# A helical minibinder against a bacterial response regulator domain

The surface covered by this binder lay on a bacterial response regulatory domain-containing protein. It comprised a helical face, with leucine and isoleucine side chains among polar and charged ones, and a neighboring loop bearing proline, threonine and arginine.

Target sequence: MAKILVVEDNENNTTLVRDILTLHGHEIIEAKNGEEGVKMAREAKPDLILMDIQMPVMDGFTAAKALRADPATKDIKIVGVTSYAMKGDKEKVLAAGFDLYIAKPINTRELPAQIKELLAKK

The binder, a 79-residue miniprotein, met this surface with two helices.

Starting sequence: SALRKTIRLLKRLRRSLATQYAELKAQVKELKRKDRESGSKADKKDYRRQIRVTQEQMRIIADYHALLGMEVAALKALL

Computed backbone of the complex, before any changes:
Amino acid sequence: MAKILVVEDNENNTTLVRDILTLHGHEIIEAKNGEEGVKMAREAKPDLILMDIQMPVMDGFTAAKALRADPATKDIKIVGVTSYAMKGDKEKVLAAGFDLYIAKPINTRELPAQIKELLAKK
Amino acid sequence: SALRKTIRLLKRLRRSLATQYAELKAQVKELKRKDRESGSKADKKDYRRQIRVTQEQMRIIADYHALLGMEVAALKALL
């Protein structure tokens, strides 16, 4: 049971993730872009952030850097979700401060276990 | 009741899976169009890769949707 912030600009993607994780007992809060996501993370202090890396207004790389720079949010687990599963993308994501990288389309059967495993890490 | 709440959550997820399936199906249709219309060998290779990955996720979604449908039916029988 955790509070999870989902940062995603596509409403259908957000709904799918919310419905999957709610079935698994998590509380979901939602942001539509990186700027809103950073603000909500500071206010709500979620246990984990699931963040689309490619977003309008503020991309996920910029949002992750802002979260890591702020002592109030620097230790929150951040999962990066991206359409870019190309060579080198994983390294860029981890170097930007993400704890885990997930390629789109999200594997709906694997996602709950991936989240649970990351939440269990200190 | 806890049983009815679980049924509602499962039905909600099934609707979300159906919506995602429809979106992926439309993406495959568009990628197939781009593949047919492209003159670039490199672009065609990438479109075909994207089609394969997208179709695999569609299969996963369809299987999960069907599995949850059976679970909903089983739970309803307990009411």

All structures here were computed rather than measured, so every effect on binding is a prediction. Each round applied one or more mutations to the reference, the best design so far, which at first was the starting sequence.

## Round 1: Q57E

Q57E was predicted to destabilize the complex severely. Q57, on the binder's second helix, had rested against target P105, and the variant could not be placed reliably. Glutamate is nearly the same shape as glutamine, so its charge was the likely liability in this background.

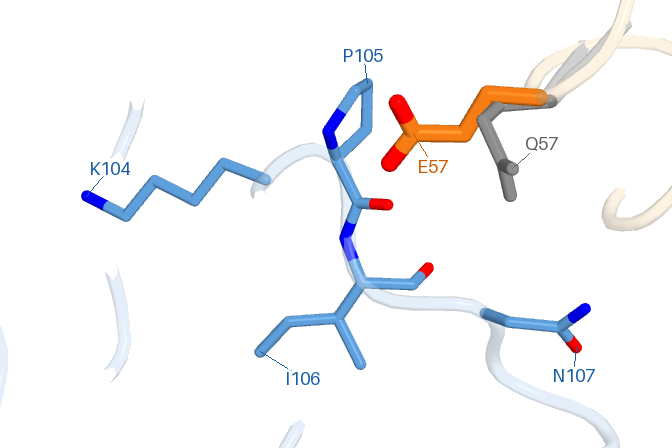
Q57E overlaid on the reference pose, with the old side chain gray, the new one orange and target K104, P105, I106 and N107 blue. In every panel, a dashed line is a polar contact in that particular model; the text goes by what most predictions agree on, which may be fewer bonds.

## Round 2: L13K

L13K was expected to reduce affinity sharply. L13, on the binder's first helix, had packed against target D19 and I20; with lysine, no dependable binding mode emerged. Any attraction to the aspartate apparently could not repay the loss of nonpolar packing.

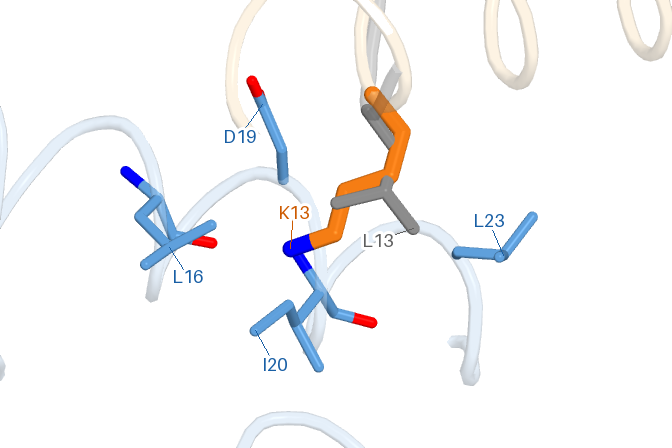
L13K overlaid on the reference pose beside target L16, D19, I20 and L23.

## Round 3: L17F/E23R

L17F/E23R left predicted affinity essentially unchanged and was not retained. The binder shifted, and its position 17 exchanged target L16 and T108 for D19 and I20. Binder R23 hydrogen-bonded to the backbone of target N12, the residue E23 had also engaged. Elsewhere, binder L13 took over from L10 in contacting target L23. Gains and losses seemed to cancel.

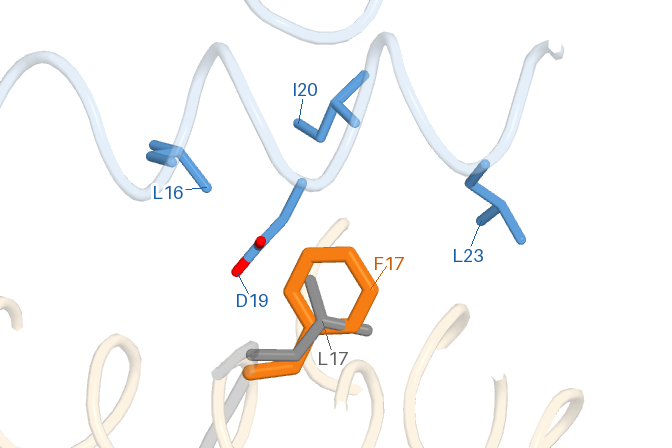
L17F near target L16, D19, I20 and L23, with the old binder overlaid on the new pose.

## Round 4: L13G/L17R

For L13G/L17R, the prediction was a greatly destabilized complex. The two binder leucines had together covered target L16, D19, I20 and T108, and no convincing pose remained without them. Glycine removes a side chain and tends to weaken helices, while arginine brings charge to a largely nonpolar patch; either could have been responsible.

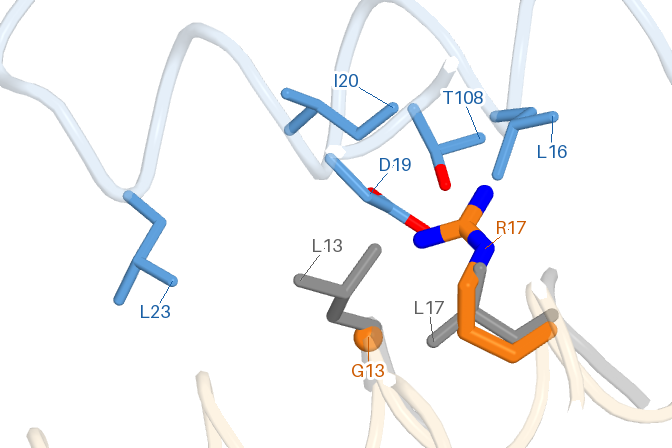
L13G/L17R overlaid on the reference pose beside target L16, D19, I20, L23 and T108.

## Round 5: T19S/Q57A

T19S/Q57A was expected to reduce affinity substantially. Binder T19 had touched target N12, and binder Q57 had touched target P105. The variant's placement was uncertain, perhaps because shortening both side chains withdrew support from both helices at once.

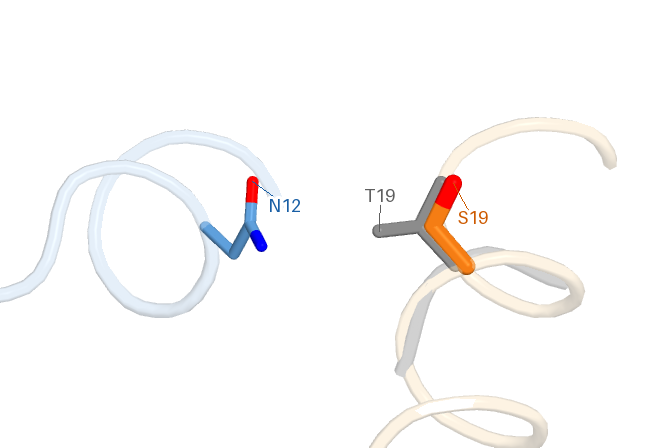
T19S overlaid on the reference pose beside target N12.

## Round 6: Q27E/Q57E

Together, Q27E/Q57E were predicted to destabilize the complex markedly, and no reliable pose was found. Binder Q27 had made no persistent target contact. Q57E, beside target P105, had produced a similar result alone and was probably sufficient to explain this one.

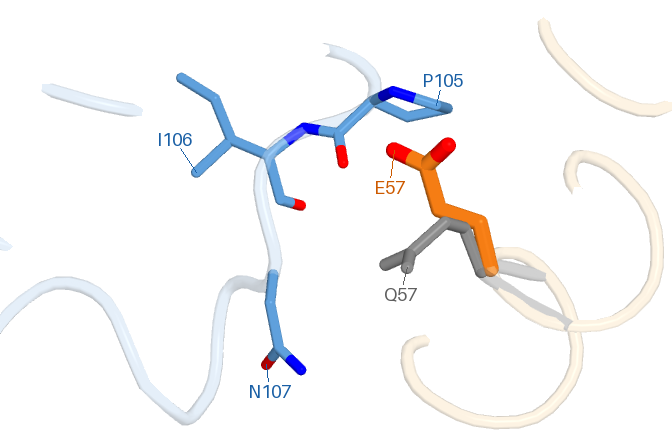
Q57E overlaid on the reference pose beside target P105, I106 and N107.

## Round 7: S16Y/Q20V

With S16Y/Q20V, expected affinity stayed about level, and the reference was kept. Binder S16 had hydrogen-bonded to target D19, and both original residues had contacted target L16. The variant adopted a different pose: its Y16 lay against target N13, L16, P105 and I106, hydrogen-bonding to the I106 backbone, while its V20 met target K104 and P105. This arrangement leaned toward the loop without apparent advantage.

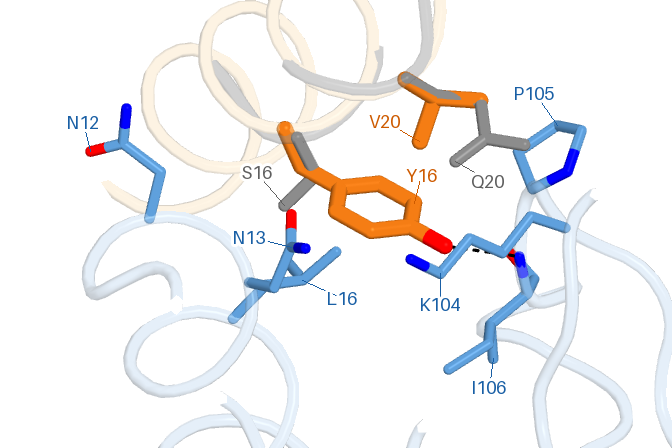
S16Y/Q20V near target N13, L16, K104, P105 and I106, with the old binder overlaid on the new pose.

## Round 8: L9V/L17F

L9V/L17F brought a steep reduction in expected affinity and left the pose unresolved. Binder L9 had only grazed target T22 and L23, whereas binder L17 had packed against target L16 and T108. L17F had been tolerated alongside E23R, so the cause could have been valine's poorer helix propensity or a phenylalanine that depended on its earlier partner.

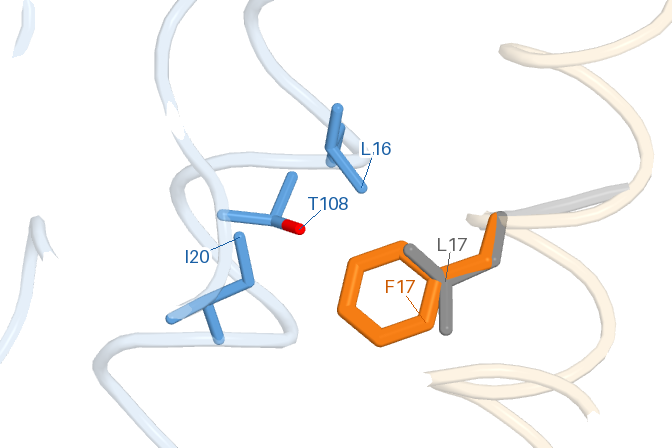
L17F overlaid on the reference pose beside target L16, I20 and T108.

## Round 9: Q20F

Q20F was predicted to stabilize the complex greatly, and the variant became the reference. On the binder's first helix, Q20 had contacted only target L16. Phenylalanine kept that contact and reached target I106 and T108, although binder L17 lost touch with target L16. The ring probably buried nonpolar surface between the target's helix and loop more effectively than a polar amide could.

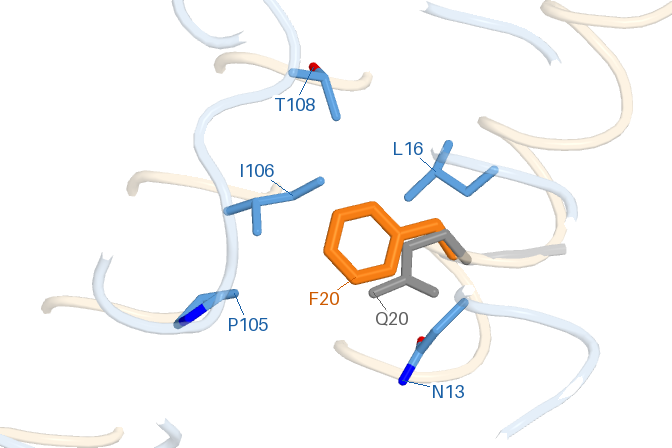
Q20F among target N13, L16, P105, I106 and T108.

## Round 10: K5R/L10K

K5R/L10K was expected to enhance affinity, and both mutations were carried forward. Binder R5 brushed target T22, where K5 had made no lasting contact. Binder K10 preserved the leucine's contact with target L23, presumably through its methylene chain, and binder L9 settled against target T22 and L23. Closer packing at this edge may have explained the gain, which could not be assigned to either mutation alone.

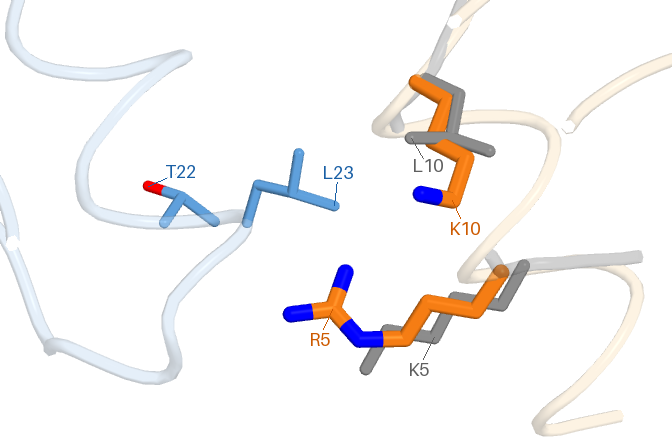
K5R/L10K beside target T22 and L23.

## Round 11: E56R

E56R had no appreciable effect on predicted stability and was set aside. Neither side chain at this second-helix position engaged the target consistently. Binder R12 lost both a salt bridge to target D19 and a close approach to the like-charged target R18, changes that may have offset each other.

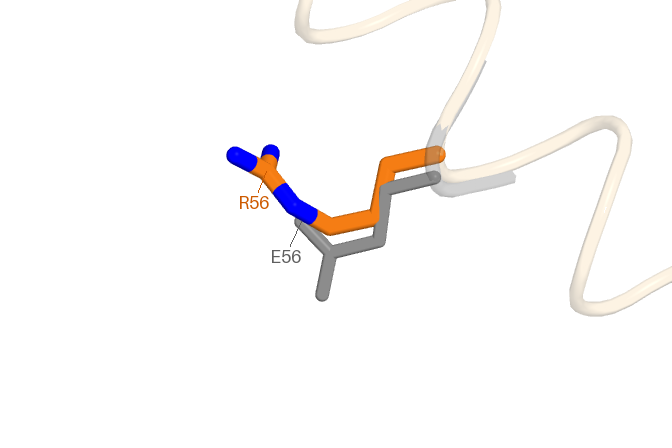
E56R, with no target residue close enough to be drawn.

## Round 12: Q57E/L67D

Q57E/L67D was expected to leave affinity much the same, so the reference stood. Binder E57 kept the glutamine's contacts with target P105 and N107 and added hydrogen bonds to target T108, including its backbone. Binder D67 formed a salt bridge with target R109, which L67 had scarcely reached. That bridge may have compensated for a cost of E57, or the reference, now containing F20, may have accommodated glutamate more readily than the starting design had.

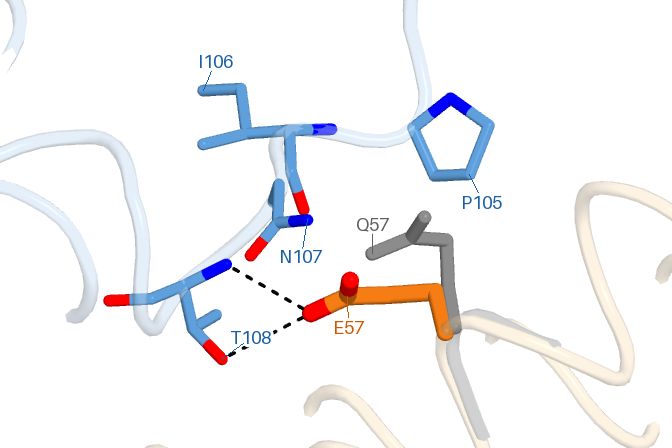
Q57E beside target P105, I106, N107 and T108.

## Round 13: I61A/L67D

I61A/L67D was predicted to stabilize the complex, and both mutations entered the reference. Binder D67 again paired with target R109, while position 61 only skimmed target T108 before and after. Binder E23 gained packing against target N12, and binder F20 lost its contact with target I106. The salt bridge was the most plausible benefit, although neither mutation was tested alone.

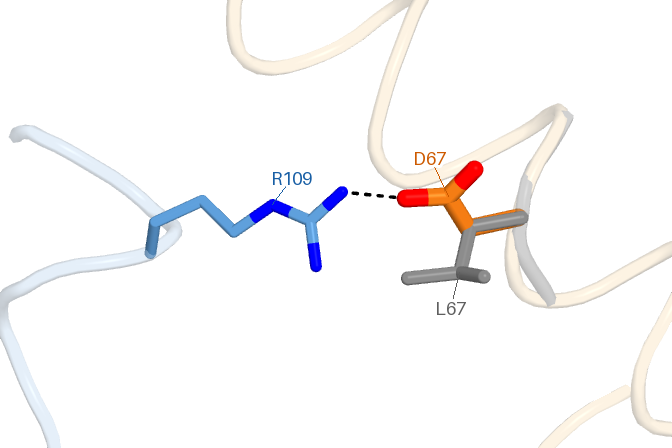
L67D beside target R109.

## Round 14: L13R

L13R was expected to reduce affinity drastically. Binder L13 had still been packed against target D19 and I20, and the arginine variant had no well-defined pose. As with lysine, a nearby aspartate did not seem to make this site suitable for a positive charge.

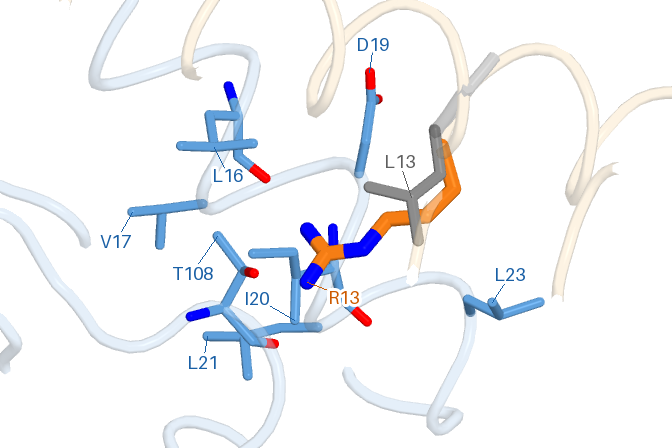
L13R overlaid on the reference pose among target residues including L16, D19, I20 and L23.

## Round 15: L13Q/L68V

L13Q/L68V gave a far less stable predicted complex, with no trustworthy placement of the binder. Its L68 had made only glancing contact with target L23, so the loss of L13 from target D19 and I20 was the likelier cause. If so, even an uncharged polar side chain was a poor substitute there.

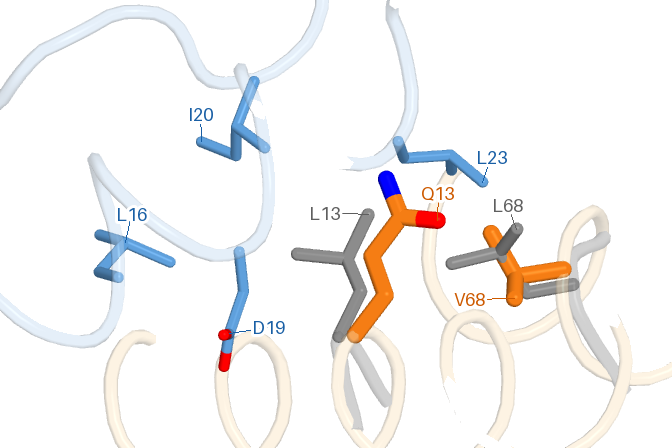
L13Q/L68V overlaid on the reference pose beside target L16, D19, I20 and L23.

## Round 16: S16I/E23R

S16I/E23R was predicted to destabilize the complex strongly. Binder I16 lacked the serine's hydrogen bond to target D19 and traded target L16 for L23. Binder R23 still touched target N12, but the hydrogen bond passed to binder Q27. In the shifted pose, binder L9 and K10 lost contact with target T22 and L23, respectively. Since E23R had been tolerated in round 3, the branched isoleucine was the stronger suspect, though its effect was not isolated.

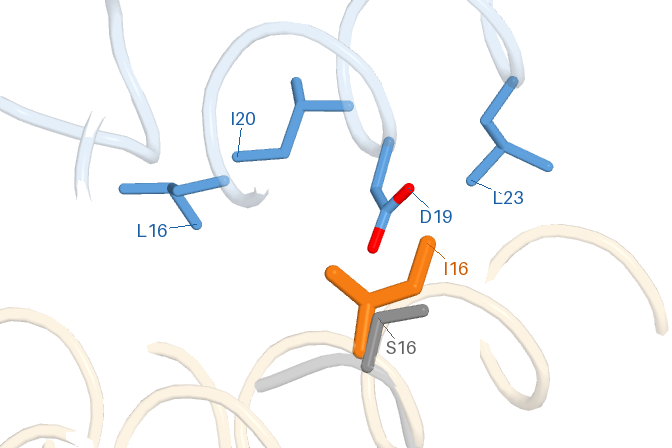
S16I near target L16, D19, I20 and L23, with the old binder overlaid on the new pose.

## The final design and the target's preferences

The best design was that of round 13, which carried K5R/L10K/Q20F/I61A/L67D. It had a confidently modeled interface and was expected to bind far more tightly than the starting design.

Final sequence: SALRRTIRLKKRLRRSLATFYAELKAQVKELKRKDRESGSKADKKDYRRQIRVTQEQMRIAADYHADLGMEVAALKALL

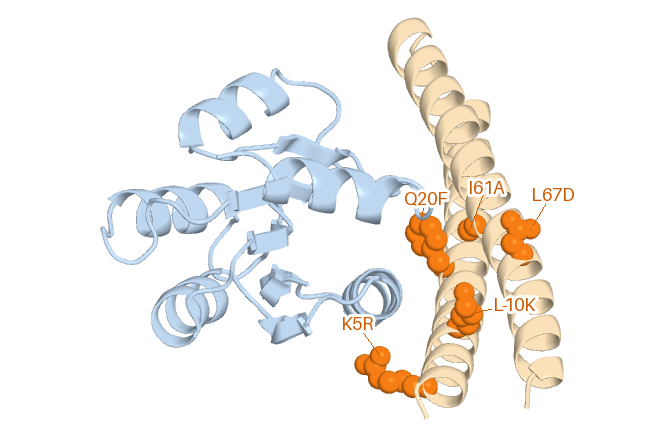
The whole final complex, with the target pale blue, the binder pale orange and the side chains that differ from the start as orange spheres.

The predictions favored a nonpolar core on the binder's first helix: leucine at 13 against target D19 and I20, and an aromatic ring at 20 against target L16, P105 and T108. Binder L17 and L24 extended this packing along the target loop.

Around that core, the favored design placed small, polar S16 within hydrogen-bonding reach of target D19, with which binder R12 formed a salt bridge. Binder T19 and E23 met target N12, while binder L9 and K10 covered the edge at target T22 and L23. On the second helix, the models favored neutral Q57 beside target P105 and, in company with A61, acidic D67 opposite target R109, against which binder I60 and Y64 also packed.

The predictions argued most clearly against charge at binder position 13 and, from paired mutations, against glycine or glutamine there and isoleucine at 16. Replacing binder Q57 never brought a predicted gain, and neither did any variant that settled into a new pose.